The target is arsenate reductase from Flavobacteriaceae.

Target sequence: MIVIYQHPKCKAAKKCVKILETDFKQNQEVTYEGLDVTEEDLKRIIKILDCKPIDLIKLGHTIWKTLLRFIDFSDDELIKVMLHYPLIIKSPIVINGNKAVIGRPPELIKHII

Starting antibody Fv, numbered sequentially along each chain: VH: EVQLQESGPSLVKPSQTLSLTCSVTGDSVSRRVWSWIRKFPGNKLEYMGYISSEGETNYHPSLKSRISITRDTSKNQYYLQLNSVTTEDTATYYCARNSMYYWGQGTSVTVSS VL: DIVLTQSPATLSVTPGDSVSLSCRASQSVPFLLHWYQQKSHESPRLLIKYADTRVSGIPSRFSGSGSGTDFTLSINSVETEDFGMYFCQQLASPNSTFGGGTKLEIK

In silico complex, binder last:
């Protein structure tokens, strides 16, 4: 089962699905989730991605650029920030079992198939 | 252990410029966001502004025309300059790391002729 | 600017009483709110960060709660060293602001 975490109307997520359907002929079921996730889900996603919390943040987002980057957050605090400001989370995040990738560019899903 | 220490004059005449120094030990001025806060008679606190690790500044709108926050990374110091002071600038001035865990001891400044 | 209204302005209590101090924001500050204690002739001391997280070394009788616009600092069984000023601060805008303070004094 492939799970795609995305913001509404994410074009990159649509491209990821197209690559799965046309280039890899995937028969696995695809499930979609929003990025307004629980703390437990976010920690699990970070663990599967094997990244730091900062790696999930859209550093170009207005809320980050004008406010949040000037606050000294620990990794655990960054997770709380993402729970309260989910729009700063990079989209899409594609999970296939114990493998995951941020689908930007969408072609990166090739590494988890 | 991080320590901050304010230094400068305790008495400034109206229309002059108030200049304060914050000396930092146990941390690097270049790696954090550093702020100035003042406490007026009557226990009112005002966040005056900050200087970021990249040298960007942000100031309270009411002070923007006469405040300057600068730093000298080789001396591990940062500075407050407040131009054209009046008796209403009489306050205790604090330097602080922007996580607000570390504060200087404060320095009392009186503006009087 | 986000205005923080603290109430009451003064709270007179006997040691051993439990108290709650209020901080109300003029607009939402989701969880980006700090609480400070300031005793006479001392610098402000951070007690609670991010609405509810007690800073290391702060006694467990202090706790914070709330989100959005309404925040509370609770002191369970006030001790004599707790008397002084208490301030809240919002960090939810680039122009950070403090509340007007609550004075905790002996009855």
């Amino acid at each position: 089962m492939i799970v795609i975490y995305q913001h509404p109307k994410c074009k990159a997520a649509k491209k990821c699905v197209k690559i799965l359907e046309t280039d890899f002929k995937q028969n696995q079921e695809v499930t979609y989730e929003g990025l307004d996730v629980t703390e437990e889900d976010l920690k699990r996603i970070i663990k599967i991605l094997d990244c730091k919390p900062i790696d999930l943040i859209k550093l170009g987002h207005t809320i980050w650029k004008t406010l949040l980057r000037f606050i000294d957050f620990s990794d655990d605090e960054l997770i709380k920030v993402m729970l309260h400001y989910p729009l700063i989370i990079k989209s899409p995040i594609v999970i296939n079992g114990n493998k995951a990738v941020i689908g930007r560019p969408p072609e990166l899903i090739k590494h988890i198939i | 252990e991080v320590q901050l220490q304010e230094s400068g004059p305790s008495l400034v005449k109206p229309s002059q410029t108030l200049s304060l120094t914050c000396s930092v030990t146990g941390d690097s001025v270049s790696r954090r966001v550093w702020s100035w806060i003042r406490k007026f008679p009557g226990n009112k606190l005002e966040y005056m502004g900050y200087i970021s690790s990249e040298g960007e500044t942000n100031y309270h709108p009411s002070l923007k025309s006469r405040i300057s926050i600068t730093r000298d990374t080789s001396k591990n110091q940062y500075y407050l300059q407040l131009n054209s002071v009046t008796t209403e600038d009489t306050a205790t001035y604090y330097c602080a790391r922007n996580s607000m865990y570390y504060w200087g001891q404060g320095t009392s400044v009186t503006v009087s002729s | 600017d986000i205005v923080l209204t603290q109430s009451p302005a003064t709270l007179s209590v006997t040691p051993g009483d439990s108290v709650s101090l209020s901080c109300r924001a003029s607009q939402s500050v989701p969880f980006l709110l700090h609480w400070y204690q300031q005793k006479s002739h001392e610098s402000p001391r951070l007690l609670i960060k991010y609405a509810d997280t007690r800073v290391s070394g702060i006694p467990s009788r202090f706790s914070g709660s709330g989100s959005g616009t309404d925040f509370t600092l609770s002191i369970n069984s006030v001790e004599t060293e707790d008397f002084g000023m208490y301030f809240c601060q919002q960090l939810a805008s680039p122009n950070s602001t403090f509340g007007g303070g609550t004075k905790l004094e002996i009855k």

All structures and changes in binding described here come from computation, not from measurement.

The first variant has threonine in place of VL Phe31, glutamate in place of VL Ala92 and methionine in place of VL Ser93. It is a far poorer predicted binder, with no reliable placement on the target. In the parent sequence, Phe31 of CDR-L1 rests against the target's helical Lys80, Val81 and His84, while the other two residues only graze Leu67. Threonine probably covers too little of that helix, but the three mutations cannot be judged separately.

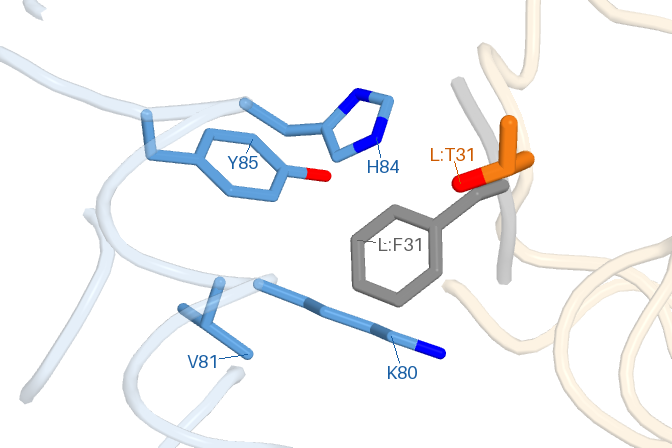
Threonine in place of VL Phe31, overlaid on the parent's pose near target Lys80, Val81, His84 and Tyr85, with the old side chain gray, the new one orange and the target blue. In every panel, a dashed line is a polar contact in that particular model; a bond that most other predictions lack is treated as absent in the text.

Glutamate in place of VH Val33 is predicted to be severely damaging. This CDR-H1 valine packs against target Phe70, and the variant's pose is uncertain. Burying a carboxylate beside an aromatic ring would plausibly cost hydration with little in return.

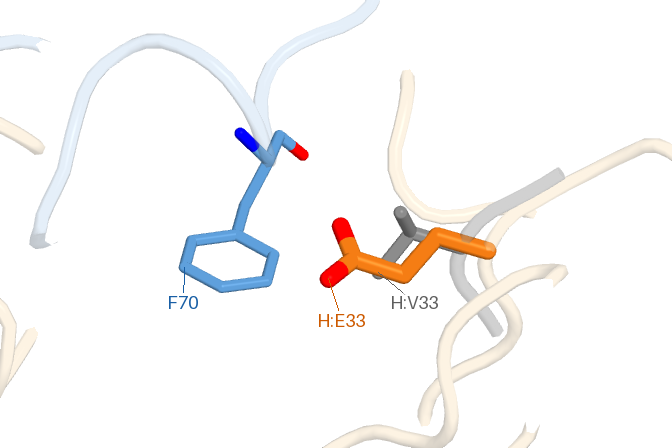
Glutamate in place of VH Val33, overlaid on the parent's pose beside target Phe70.

Proline in place of VL Tyr50 gives a poorer predicted binder. The CDR-L2 tyrosine lies against target Phe73 and Glu77, whereas the variant cannot be positioned with confidence. Proline removes a broad aromatic face and constrains the backbone, and either change could be responsible.

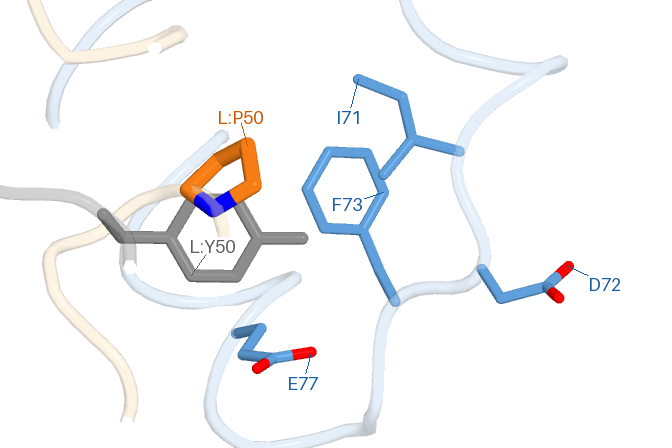
Proline in place of VL Tyr50, with target Ile71, Asp72, Phe73 and Glu77.

Serine in place of VH Glu54, isoleucine in place of VL Leu32 and phenylalanine in place of VL Pro94 are together predicted to be highly damaging. No dependable complex emerges. Glu54 only brushes target Arg69, and Pro94 is at the margin of Thr66 and Leu67, but Leu32 packs against the target's loop residues Phe73 and Tyr85. Isoleucine branches closer to the backbone and may fit there less well, although the other mutations could also be at fault.

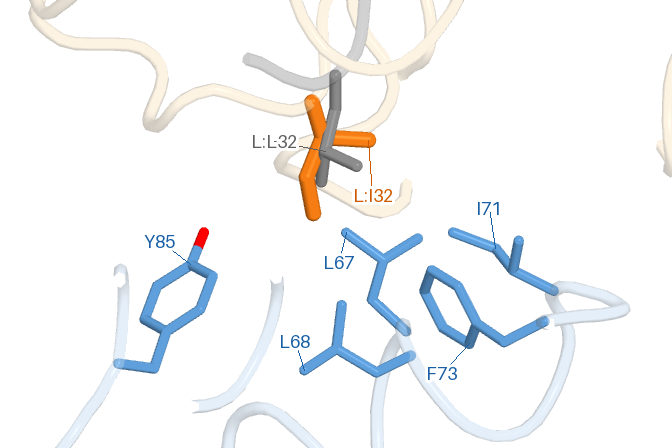
Isoleucine in place of VL Leu32, with target Leu67, Leu68, Ile71, Phe73 and Tyr85.

With valine in place of VL Ala92, the variant is a poorer predicted binder. Both residues make only glancing contact with target Leu67, and VL Leu32 now loses its packing on Tyr85. Extra bulk at this CDR-L3 position seems to disturb a neighbor without adding a useful contact.

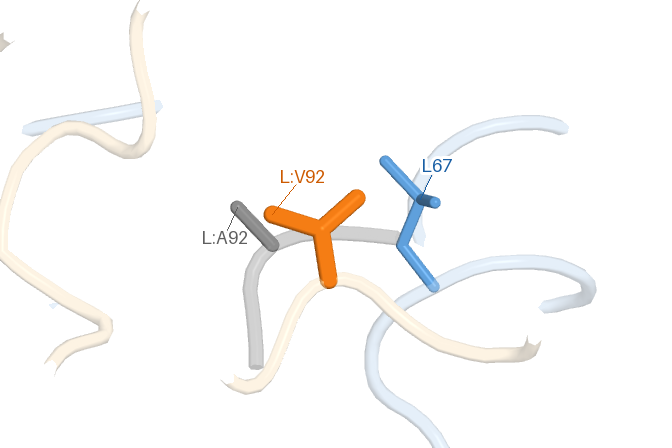
Valine in place of VL Ala92, beside target Leu67.

Tyrosine in place of VL Phe31 is predicted to be very damaging. The phenylalanine has a defined seat on target Lys80, Val81 and His84, but the variant finds no convincing pose. Only a hydroxyl has been added, which suggests that the site has little room or no polar partner at the tip of the ring.

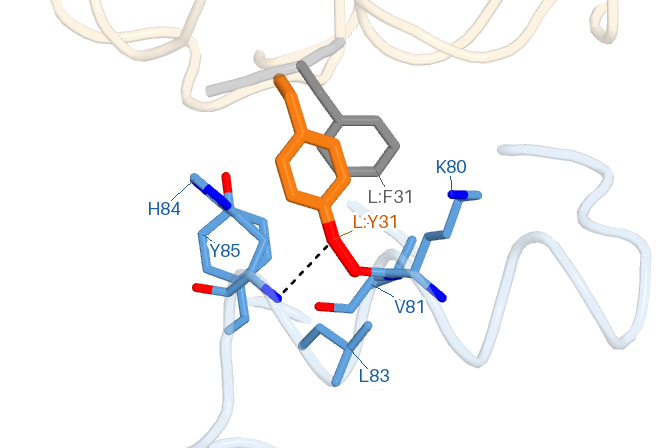
Tyrosine in place of VL Phe31, with target Lys80, Val81, Leu83, His84 and Tyr85.

Putting isoleucine in place of VH Asn98 makes a much poorer predicted binder. This CDR-H3 asparagine forms a hydrogen bond to the backbone of target Phe70, and with isoleucine the binding geometry is unresolved. A hydrocarbon side chain cannot supply that bond and may leave a polar backbone group unsatisfied.

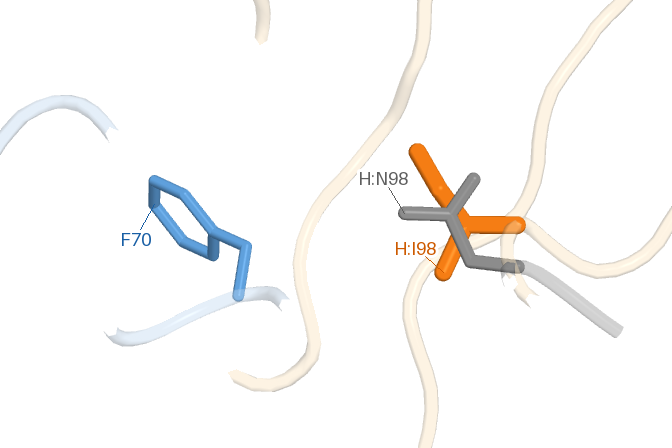
Isoleucine in place of VH Asn98, beside target Phe70.

Phenylalanine in place of VH Tyr50 is predicted to be advantageous, and this variant becomes the parent sequence. Either ring at this CDR-H2 position packs against target Phe70, so no new contact explains the gain. Removing the hydroxyl may spare the cost of burying a polar group in a hydrophobic setting.

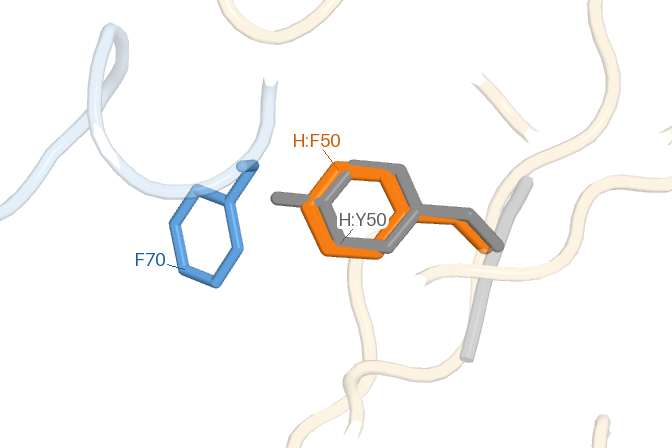
Phenylalanine in place of VH Tyr50, beside target Phe70.

Leucine in place of VH Val33 yields a far poorer predicted binder. It still packs against target Phe70, so the contacts alone do not account for the loss. Taken with the glutamate variant, this suggests that the position needs valine's compact shape as well as its nonpolar character.

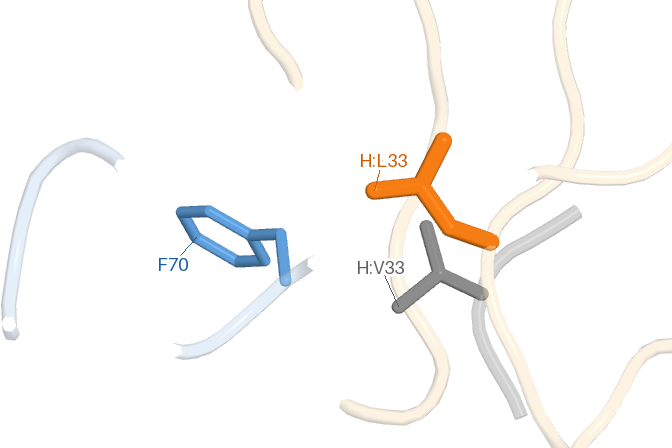
Leucine in place of VH Val33, beside target Phe70.

The variant with phenylalanine in place of VL Tyr50 is a better predicted binder and is carried forward as the parent sequence. The ring meets target Ile71, Phe73 and Glu77, just as tyrosine does in the preceding parent. Since proline fares worse here, the aromatic face appears to be what counts, and the largely nonpolar surroundings may suit it better without a hydroxyl.

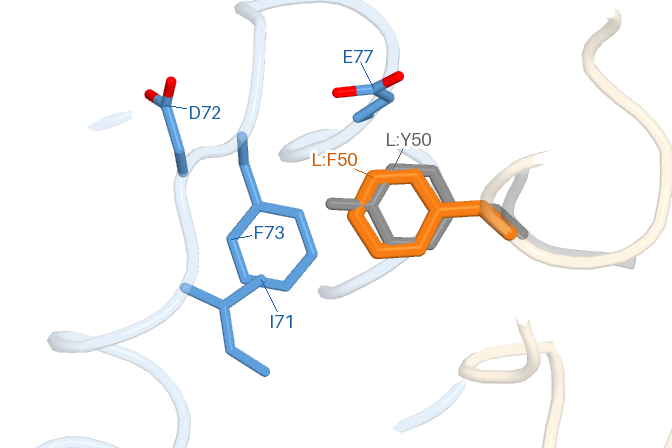
Phenylalanine in place of VL Tyr50, with target Ile71, Asp72, Phe73 and Glu77.

Another variant combines tryptophan in place of VL Phe31, serine in place of VL Ala92 and asparagine in place of VL Pro94. The combination is predicted to be damaging. Tryptophan keeps target Val81 and His84 but trades Lys80 for Tyr85, and serine stays near Leu67 while losing alanine's light touch on Tyr85. Asparagine gains a hydrogen bond to the backbone of Thr66, and VL Lys49 gains packing on Glu77. However, VL Pro30 parts from His84, and VL Leu32 from Phe73 and Tyr85. These losses may outweigh the gains, though no single mutation can be blamed.

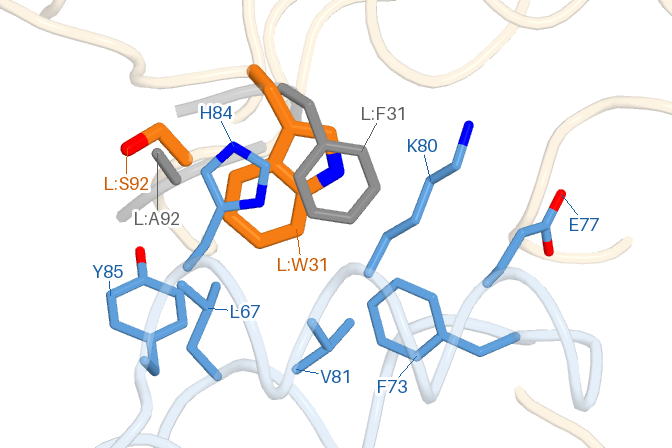
Tryptophan in place of VL Phe31 and serine in place of VL Ala92, with target Leu67, Phe73, Glu77, Lys80, Val81, His84 and Tyr85.

Glutamine in place of VH Met100 is predicted to be tolerated, leaving binding about the same. Neither residue makes lasting contact with the target, which probably explains the indifference. The parent sequence keeps its methionine.

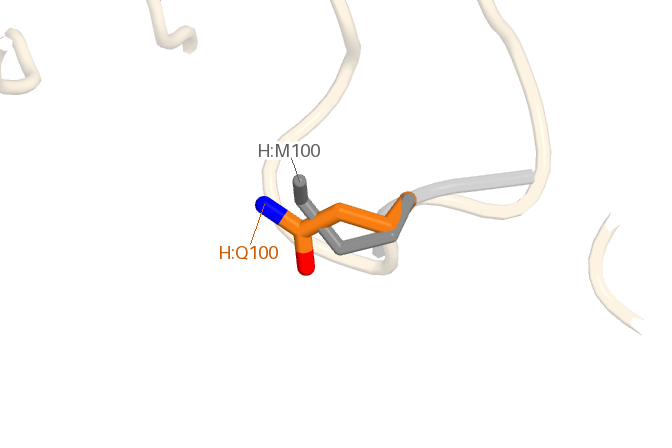
Glutamine in place of VH Met100, with no target residue near enough to draw.

Leucine in place of VL Ser93 produces a poorer predicted binder. Like serine, it only skims target Leu67, so the contacts leave the decline unexplained. The added hydrophobic surface may simply remain exposed.

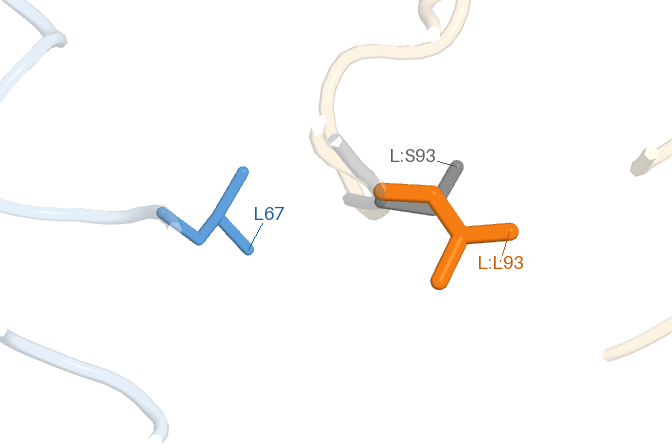
Leucine in place of VL Ser93, beside target Leu67.

Methionine in place of VH Val33, tryptophan in place of VL Pro30 and tyrosine in place of VL Asp52 together make a much poorer predicted binder. Proline packs on target His84, whereas tryptophan spreads across Val81, His84 and Tyr85 and forms hydrogen bonds to the latter two. Yet tyrosine gives up the salt bridge from Asp52 to target Lys80 without finding a stable partner, and VL Leu32 loses Tyr85. Methionine still meets Phe70, but at a position where other longer side chains also fare badly. The tryptophan's own effect therefore remains unknown.

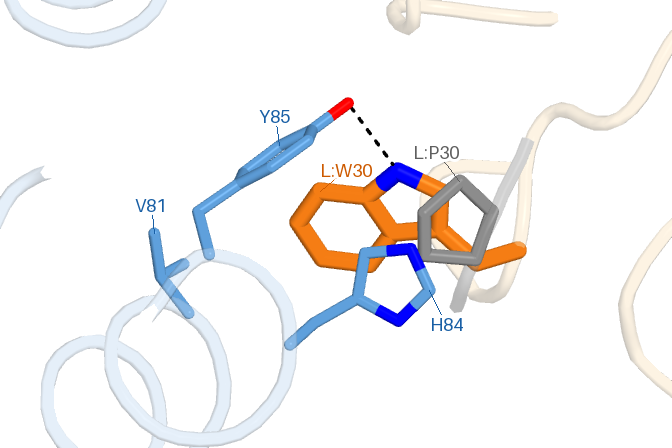
Tryptophan in place of VL Pro30, with target Val81, His84 and Tyr85.

Proline in place of VH Ser53, lysine in place of VL Pro30 and glycine in place of VL Ala92 are jointly predicted to be advantageous, and the variant becomes the parent sequence. Lysine keeps the packing on target His84, extends it to Tyr85 and adds a hydrogen bond to the His84 backbone. Glycine remains at the edge of Leu67 and no longer brushes Tyr85, while neither residue at VH position 53 engages the target consistently. The lysine's contacts offer the most visible explanation, but altered loop flexibility from the other mutations may contribute.

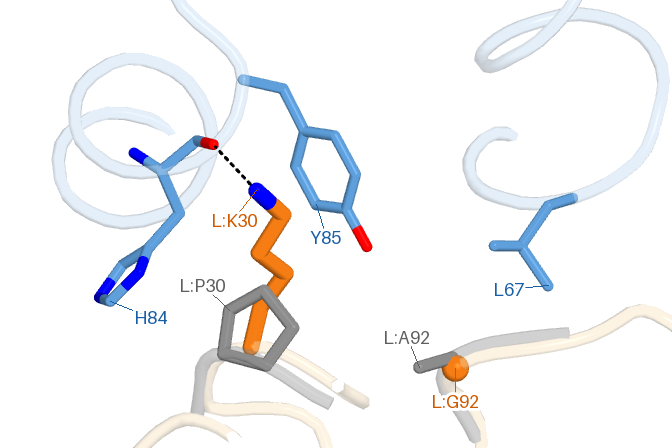
Lysine in place of VL Pro30 and glycine in place of VL Ala92, with target Leu67, His84 and Tyr85.

This last variant is the best overall, a far better predicted binder than the starting design, with a confidently modelled interface. It carries the mutations to VH Phe50 and Pro53 and to VL Lys30, Phe50 and Gly92.

Final sequences: VH: EVQLQESGPSLVKPSQTLSLTCSVTGDSVSRRVWSWIRKFPGNKLEYMGFISPEGETNYHPSLKSRISITRDTSKNQYYLQLNSVTTEDTATYYCARNSMYYWGQGTSVTVSS VL: DIVLTQSPATLSVTPGDSVSLSCRASQSVKFLLHWYQQKSHESPRLLIKFADTRVSGIPSRFSGSGSGTDFTLSINSVETEDFGMYFCQQLGSPNSTFGGGTKLEIK

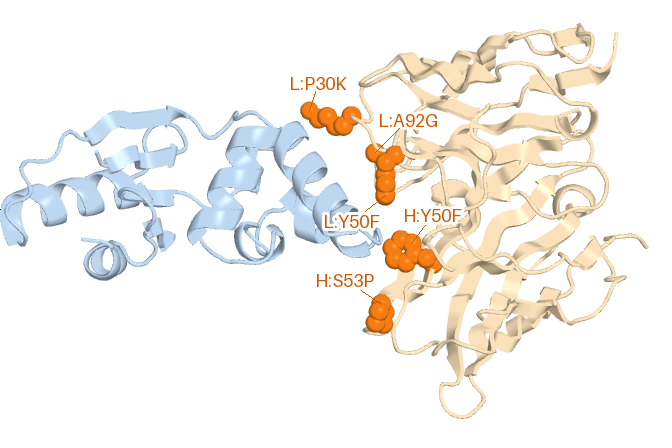
The final complex, with the target pale blue, the binder pale orange and side chains that differ from the start as orange spheres.

For this target, the predictions favor closely fitted nonpolar side chains supported by specific polar contacts. Target Phe70 is surrounded by the compact VH Val33, the aromatic VH Phe50 and the small VH Ser52, while the amide of VH Asn98 bonds to its backbone. Target Ile71, Phe73 and Tyr85 form a hydrophobic surface served by VL Leu91, Phe50 and Leu32. The helix bearing Lys80, Val81 and His84 suits phenylalanine at VL position 31, with VL Lys30 reaching His84 and Tyr85. Complementary charges complete the modelled interface: VH Glu56 pairs with target Arg69, VL Lys49 with Glu77, and VL Asp52 with Lys80.

The predictions disfavor ring hydroxyls at VH position 50 and VL positions 31 and 50, longer or charged side chains at VH position 33, a hydrophobic replacement for VH Asn98, and loss of the ring at VL position 50. They also favor keeping VL positions 92 and 93 small, and treating any new contact with caution if it comes at the expense of VL Leu32's packing.